# Designing a nanobody against an Actinomycetes DNA hydrolase

The target is a DNA hydrolase from Actinomycetes, or possibly one domain of it. The site is a largely hydrophobic surface formed by strands, loops and the chain's C-terminal end, with several charged residues among them.

Target: MSETFETIRYTADVVLIDTNGRVLLIERGWDPYEGCWALPGGHVDPGETSRAAAARELEEETGVPVAADELRQLGVWDAPGRDPRGRYVTVAYLAVVPAGTPTTAGDDARRAEWWPLDALPTLAFDHADILAAI

Starting nanobody: QVQLVESGGGLVQPGGSLRLSCVASGFTGDAILMNWFRQAPGKEREFVAGVLLKYSITYYADSVKGRFTVSRDDAKNTVYLQMNSLKPEDTGVYYCKRILLFSGDDLWGQGTQVTVSS

Folding the sequences together gives this model.
Amino acid sequence: MSETFETIRYTADVVLIDTNGRVLLIERGWDPYEGCWALPGGHVDPGETSRAAAARELEEETGVPVAADELRQLGVWDAPGRDPRGRYVTVAYLAVVPAGTPTTAGDDARRAEWWPLDALPTLAFDHADILAAI
Amino acid sequence: QVQLVESGGGLVQPGGSLRLSCVASGFTGDAILMNWFRQAPGKEREFVAGVLLKYSITYYADSVKGRFTVSRDDAKNTVYLQMNSLKPEDTGVYYCKRILLFSGDDLWGQGTQVTVSS
């Protein structure tokens, strides 16, 4: 019998919290979950660790520079149906930054905004579960 | 029956110290953050210091870094704010706040007055 391997898409996401109890989220511009909000993140590039990808994607999407070694790993979310596009596994990371940290919100096609942790918008994927882990 | 009670405020000379306490009681859910805020007369509440409870990560406003320290005693459901090298601009009512996910049930305490004056 031939072996069959499941294709798994490897991603990293960041829970970035400010000192006023807000989390930085990105508004999705496309399906799935168009108009919902997601944690900053994306695919881990070839040869890249998930920690390095988390720091890179955070800065690319929001303009916030957090060194990779300042990220705390929260865990891995690998539920088979968590992403309707296919089998996705994400490693989530956590960091805290000062309130008022500059972002690129409103400057690019993807909107980045700070949301109160007690008044979150509609979240994409399983990102509500990731936030519940903090 | 959930309550947050701040205590430990008072009148102190510049350069002095105070230790504030925030005691939580009656709660059954896990808070994510416990933050200290302060409010001077005629101004908005401003963030002072806090802790991300699960990981014991503390963080501070620039104006208090190096002078204030957050600590906690989980057995007593208490978070502390040690305030050293106090300045007149630290004067205000100090509040603690618990922040929970997905809930509008944030709690503020009633506040404790800190006055720094010679």
């Amino acid at each position: 019998m031939s072996e069959t391997f499941e294709t798994i898409r490897y991603t990293a996401d960041v829970v970035l919290i400010d000192t006023n109890g807000r989390v930085l989220l990105i508004e999705r511009g496309w399906d799935p979950y168009e108009g919902c909000w997601a944690l900053p993140g994306g695919h881990v590039d070839p040869g890249e660790t998930s920690r390095a990808a988390a720091a890179r994607e955070l800065e690319e999407e929001t303009g916030v520079p957090v060194a990779a070694d300042e990220l705390r790993q929260l865990g891995v979310w690998d539920a088979p149906g968590r992403d309707p596009r296919g089998r996705y596994v994400t490693v989530a990371y956590l960091a805290v930054v000062p309130a008022g940290t500059p972002t690129t919100a409103g400057d690019d096609a993807r909107r980045a905004e700070w949301w109160p942790l007690d008044a979150l918008p509609t979240l994409a994927f399983d990102h509500a579960d990731i936030l519940a882990a903090i | 029956q959930v309550q947050l009670v701040e205590s430990g405020g008072g009148l102190v000379q510049p350069g002095g110290s105070l230790r504030l306490s925030c005691v939580a009681s009656g709660f059954t859910g896990d808070a994510i953050l416990m933050n200290w805020f302060r409010q001077a007369p005629g101004k908005e509440r401003e963030f002072v210091a806090g802790v991300l409870l699960k990981y014991s990560i503390t963080y501070y406003a620039d104006s208090v870094k190096g002078r204030f320290t957050v600590s906690r005693d989980d057995a007593k459901n208490t978070v502390y704010l040690q305030m050293n090298s106090l300045k007149p601009e630290d004067t205000g009512v100090y509040y603690c706040k618990r922040i929970l996910l997905f809930s509008g049930d944030d709690l503020w305490g009633q506040g404790t007055q800190v006055t720094v004056s010679s």

None of these binders has been made or assayed, so all structures and outcomes are predictions. Numbering runs sequentially along each chain, without an antibody scheme. Every change is in the nanobody, and each mutant is compared with the baseline, the best design so far.

## Y59W, I99K and F102Y

This mutant is predicted to be harmful. In the baseline, CDR2's Tyr59 rests on target Thr19 and Val96, while CDR3's Phe102 lies against target Leu120 and Ala128. Extra bulk, charge or polarity could each interfere, but the mutant cannot be placed reliably, so its contacts are unknown.

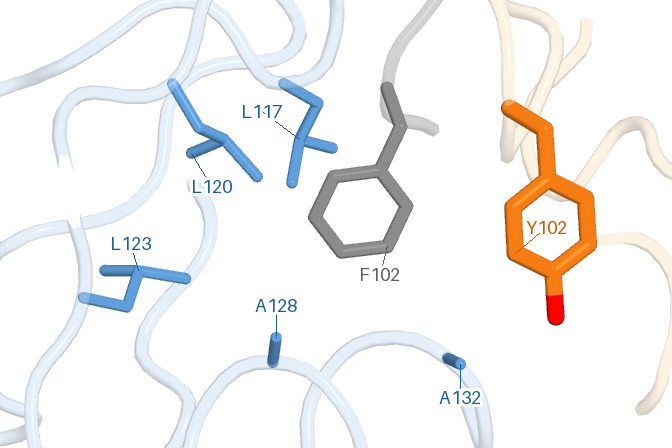
F102Y overlaid on the baseline pose near target Leu117, Leu120 and Ala128, with the old side chain gray, the new one orange and target residues blue. Throughout, dashed lines are the polar contacts of just the one model drawn; the text counts only contacts that most of the models share.

## N35Y, K54S and F102P

The prediction here is strongly harmful, with no dependable pose. Phe102 makes a backbone hydrogen bond with target Leu117, and proline has no amide hydrogen to offer. Serine may also be too short to replace Lys54's bond to the target's Ala133 backbone, while tyrosine could crowd position 35 in CDR1.

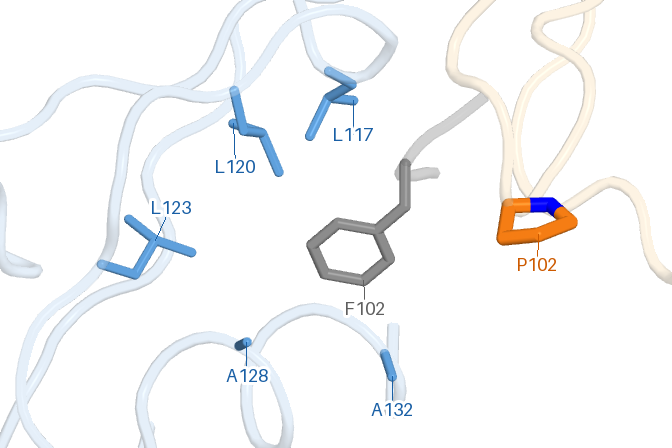
F102P overlaid on the baseline pose near target Leu117, Leu120 and Ala128.

## L52V, L101V and D106Y

These changes are predicted to be harmless, though no improvement. The valines are shorter: Val52 only grazes target Leu94, and Val101 loses leucine's contacts with target Leu117, Leu131 and Ala132. Removing Asp106's like charge near target Asp118 may compensate, as may a new bond from Tyr55 to the target's Ala133 backbone. The starting design remains the baseline.

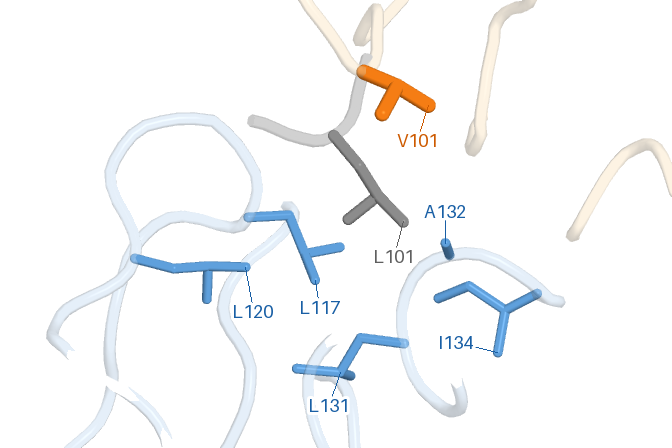
L101V with target Leu117, Leu131 and Ala132.

## N35S and K54A

Shortening both residues is predicted to be harmful, and leaves the pose uncertain. Asn35 only brushes the target's Thr19 loop, whereas Lys54 in CDR2 bonds to the backbone of target Ala133. Alanine's side chain cannot do that, which makes it the likelier cause.

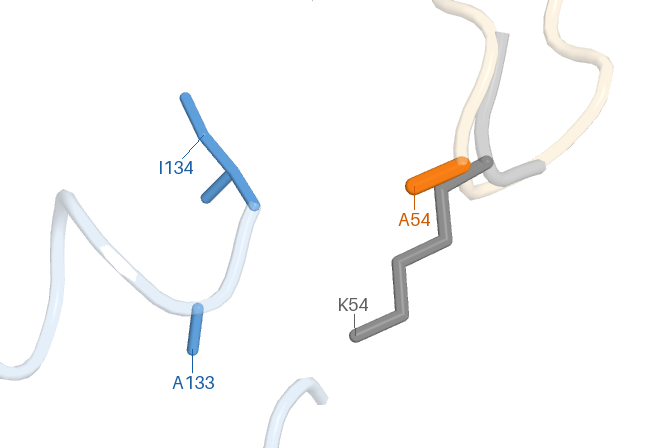
K54A beside target Ala133 and Ile134.

## I57T, I99L and F102Y

This combination is also predicted to be harmful, without a trustworthy pose. Both isoleucines make only light contact in the baseline. Tyrosine at 102 has now appeared in two weaker mutants, so its hydroxyl may suit the greasy surface around target Leu120 poorly, although it is never tried alone.

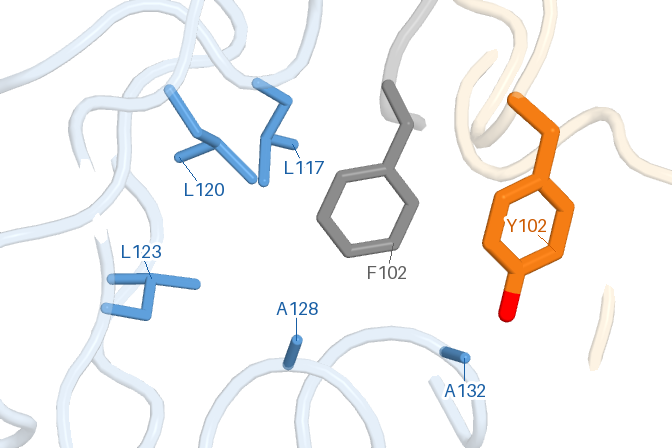
F102Y overlaid on the baseline pose among target Leu120, Leu123 and Ala128.

## I99Y and D106Y

Two tyrosines in CDR3 are predicted to be very harmful, and no convincing complex emerges. D106Y was tolerated in an earlier combination, so suspicion falls on I99Y. Its ring may not fit where isoleucine skims target Asn20, Gly21 and Leu117.

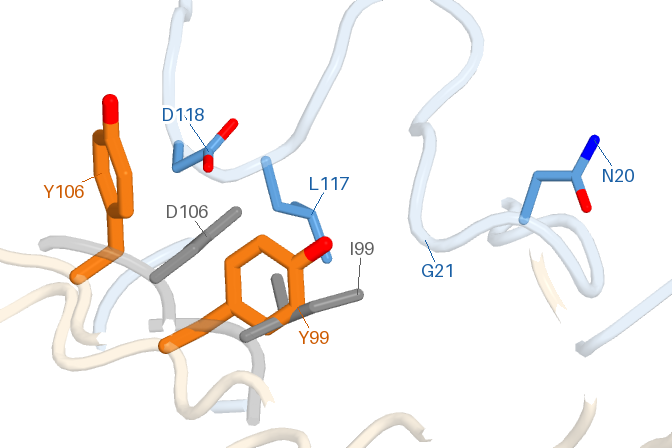
I99Y and D106Y with target Asn20, Gly21, Leu117 and Asp118.

## L33V and D106E

Conservative as they look, these changes are predicted to be harmful. Valine shortens a CDR1 residue that only just reaches target Ile17, Gly21 and Leu117, and glutamate keeps a negative charge that could repel target Asp118. With the pose unresolved, neither explanation can be checked.

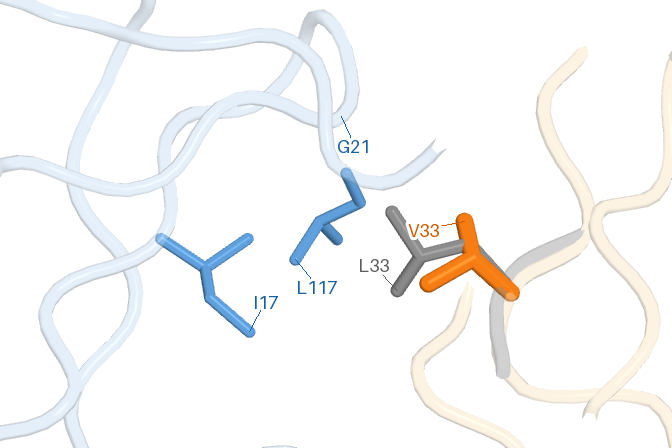
L33V overlaid on the baseline pose near target Ile17, Gly21 and Leu117.

## K54W, Y55L and L101M

A strongly harmful effect is predicted, along with an unreliable pose. All three original residues work at the interface: Lys54 supplies its hydrogen bond, Tyr55 covers target Arg72, Leu74 and Leu94, and Leu101 meets target Leu117, Leu131 and Ala132. The replacements are hydrophobic, but that probably cannot make up for their different shapes.

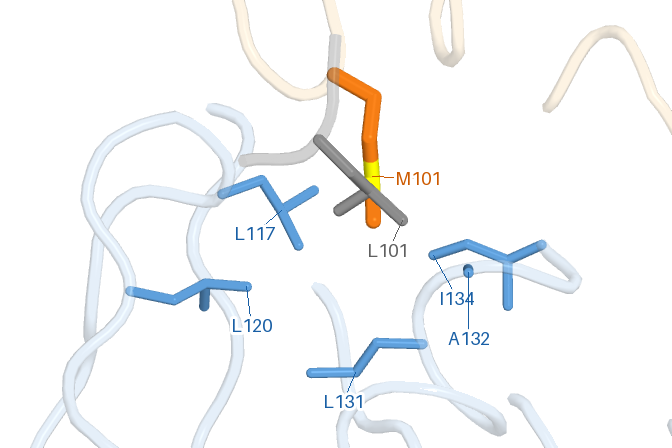
L101M with target Leu117, Leu131 and Ala132.

## Y59S and F102I

This pair is predicted to be harmful. Ser59 still reaches target Val96 but loses Thr19. Ile102 gives up phenylalanine's backbone bond and hydrophobic contacts, merely grazing target Asp118. Tyr55 gains contacts at the target's C-terminus, but apparently not enough to offset the loss of two aromatic rings.

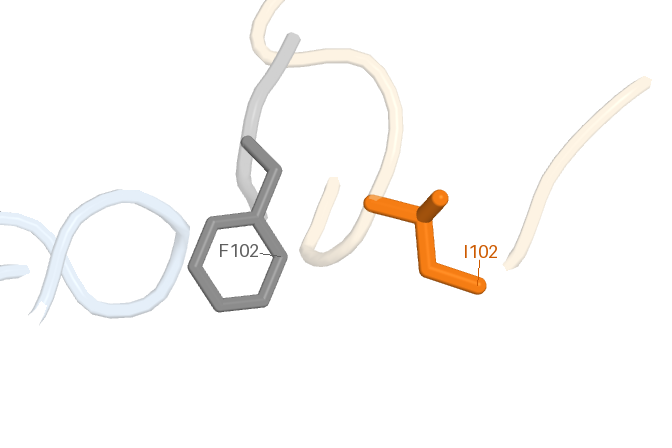
F102I with the old binder overlaid on the new pose, where no target residue is close enough to draw.

## L33P

On its own, this change is predicted to be very harmful, and the binder has no well-defined placement. Leu33's light contacts hardly explain so large an effect. Proline may instead distort the backbone where CDR1 runs into the framework.

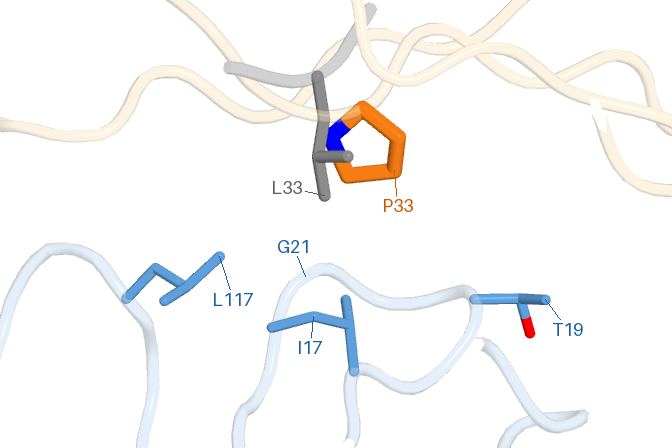
L33P near target Ile17, Thr19, Gly21 and Leu117.

## K54Y and S103N

These two are predicted to be strongly harmful, again with no reliable pose. Ser103 in CDR3 has only a faint contact with target Asp118, so losing Lys54 is the more plausible cause. A rigid tyrosine may be unable to reach the target's Ala133 backbone as flexible lysine does.

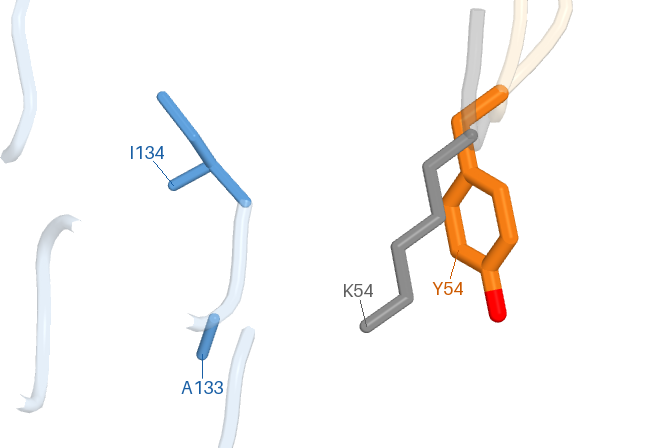
K54Y beside target Ala133 and Ile134.

## L33K, L101I and F102L

The predicted effect is severely harmful. Lysine brings charge near target Ile17 and Leu117, while the other changes reshape the CDR3 pair facing the target's Leu117 to Ala132 region. The mutant's pose is too uncertain to separate these possibilities.

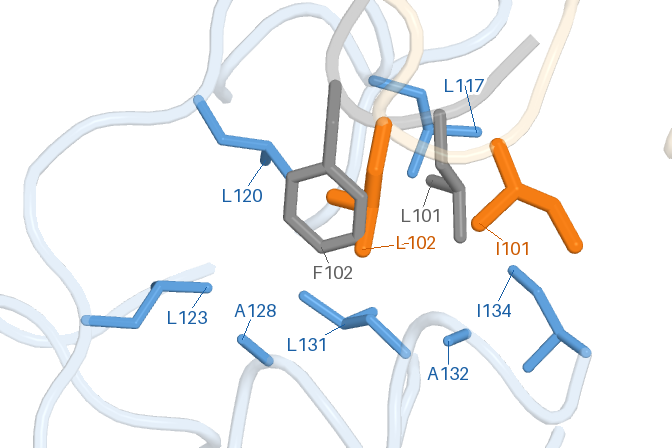
L101I and F102L overlaid on the baseline pose near target Leu117, Leu120, Leu131 and Ala132.

## G29P, L52F and T58I

This mutant is predicted to be very helpful and becomes the baseline. Where CDR2's Leu52 contacts target Leu94, phenylalanine spans Leu94, Val96 and Ile134, suggesting a hydrophobic patch with room for a ring. Tyr55 also gains contacts with target Ala133 and Ile134, and Asp106 no longer sits near target Asp118, though Ile32 loses target Ile134.

Positions 29 and 58 make no lasting target contact before or after. Phe52 is the natural explanation, but the other changes could contribute by shaping the loops.

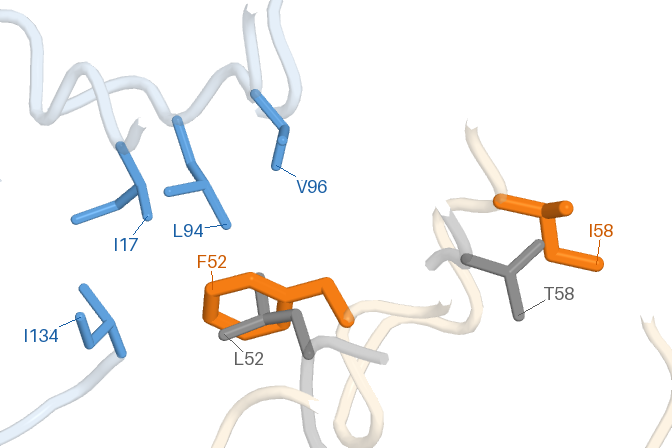
L52F and T58I with target Ile17, Leu94, Val96 and Ile134.

## L33G, K54F and I99V

Against the new baseline, these changes are predicted to be very harmful, leaving no credible pose. Phenylalanine's side chain cannot bond to target Ala133. Glycine and valine also trim the residues facing the target's Ile17 to Gly21 stretch, where Ile99 sits against Asn20 and Gly21.

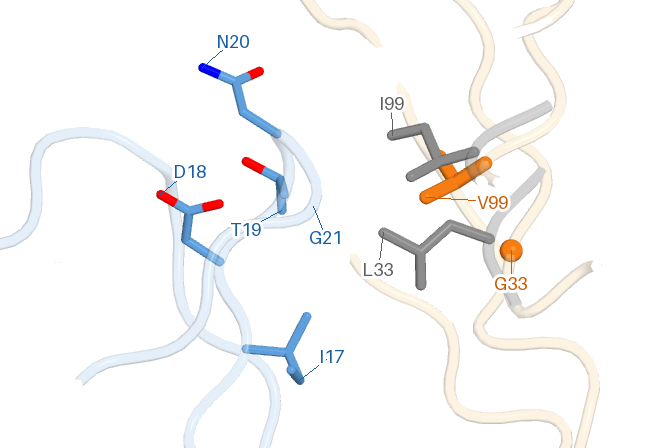
I99V and L33G overlaid on the baseline pose near target Ile17 to Gly21.

## I57Y

This single CDR2 change is predicted to be helpful and is carried forward. Isoleucine contacts target Arg72 and Leu94. Tyrosine keeps Arg72, trades Leu94 for Ala95 and Val96, and hydrogen-bonds to the backbone of target Glu70. The position seems to reward a ring with a polar tip. Binder Lys65 also gains a salt bridge with target Glu70, while CDR3 loses some contacts.

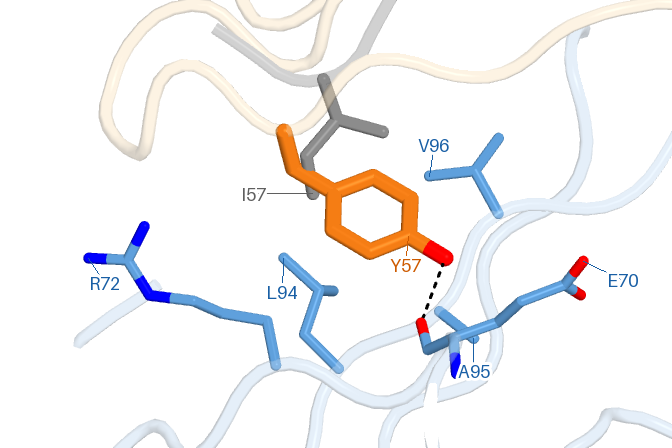
I57Y with target Glu70, Arg72, Leu94, Ala95 and Val96.

## D30G and I32T

These CDR1 changes are predicted to be helpful, and both join the baseline. Neither new residue holds a steady target contact, and Ile32 only brushed target Gly21 and Leu117, so the benefit is probably indirect. In CDR3, Leu101 now meets target Gly21, and Phe102 gains target Leu117 and Ile134. The Lys65 salt bridge disappears, suggesting that it is dispensable.

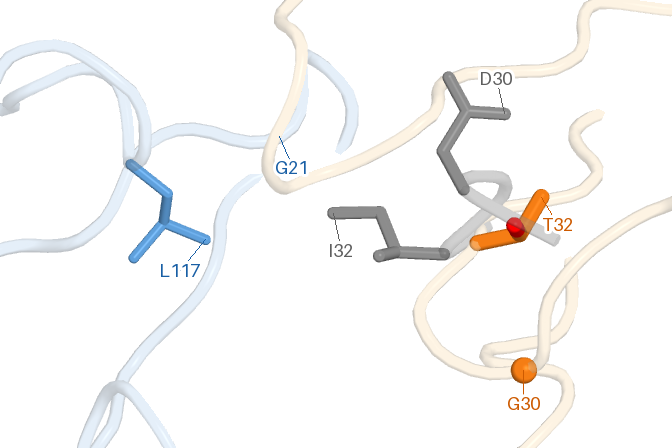
I32T and D30G with target Gly21 and Leu117.

## K97L, I99F and L101N

This CDR3 mutant is predicted to be harmful, so the baseline stays. Phe99 keeps isoleucine's contact with target Asn20, while Leu97 loses lysine's faint one. Polar Asn101 gives up target Gly21 and Leu117. That may be the main cost, although valine at 101 lost its contacts in an earlier mutant without a net penalty.

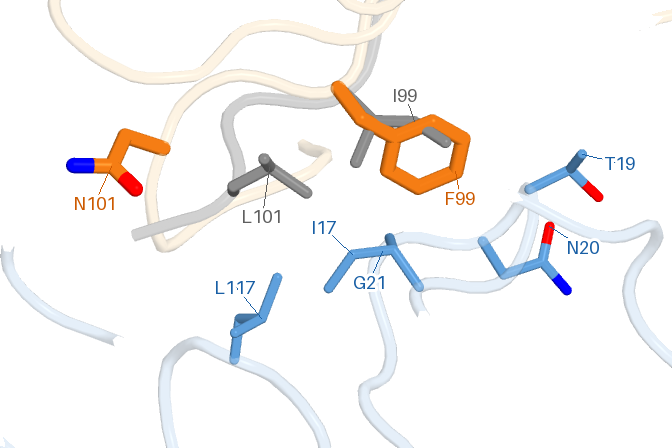
I99F and L101N with target Asn20, Gly21 and Leu117.

## What this target wants from a binder

The best design carries G29P, D30G, I32T, L52F, I57Y and T58I. It is predicted to be far better than the start, with a confidently modelled interface.

Final nanobody: QVQLVESGGGLVQPGGSLRLSCVASGFTPGATLMNWFRQAPGKEREFVAGVFLKYSYIYYADSVKGRFTVSRDDAKNTVYLQMNSLKPEDTGVYYCKRILLFSGDDLWGQGTQVTVSS

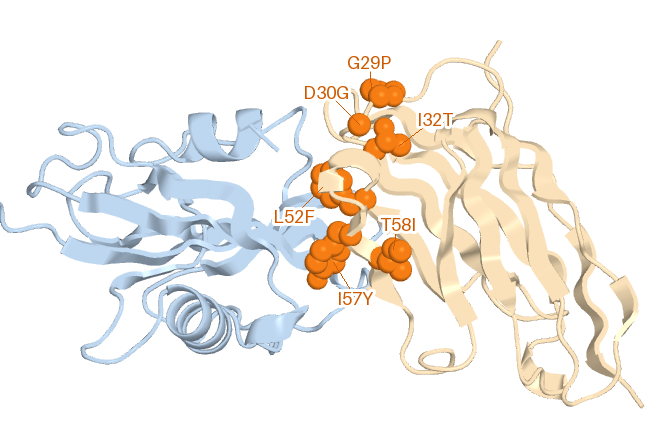
The final complex, with the target pale blue, the binder pale orange and side chains that differ from the start as orange spheres.

The predictions favor an aromatic CDR2. Phe52 covers target Leu94 and Ile134, Tyr55 lies across target Arg72, Leu74, Leu94 and Ile134, and Tyr59 meets target Thr19 and Val96. Tyr57, the only improvement isolated by a single change, combines ring contacts with a bond to the target's Glu70 backbone.

They also favor keeping Lys54 for its bond to target Ala133. Every mutant replacing it fares worse, though always alongside other changes. Binder Leu33, Asn35 and framework Phe47 gather around target Thr19, with Asn35 bonding to its backbone.

In CDR3, the models prefer hydrophobic side chains: Ile99 against target Asn20, Leu101 against target Gly21 and Leu117, and Phe102 against target Leu117, Leu131, Ala132 and Ile134. The clearest thing to avoid is proline at 33. On the weaker evidence of combined changes, the predictions also discourage replacing Leu33 with other residues, altering Ile99 or giving up Phe102.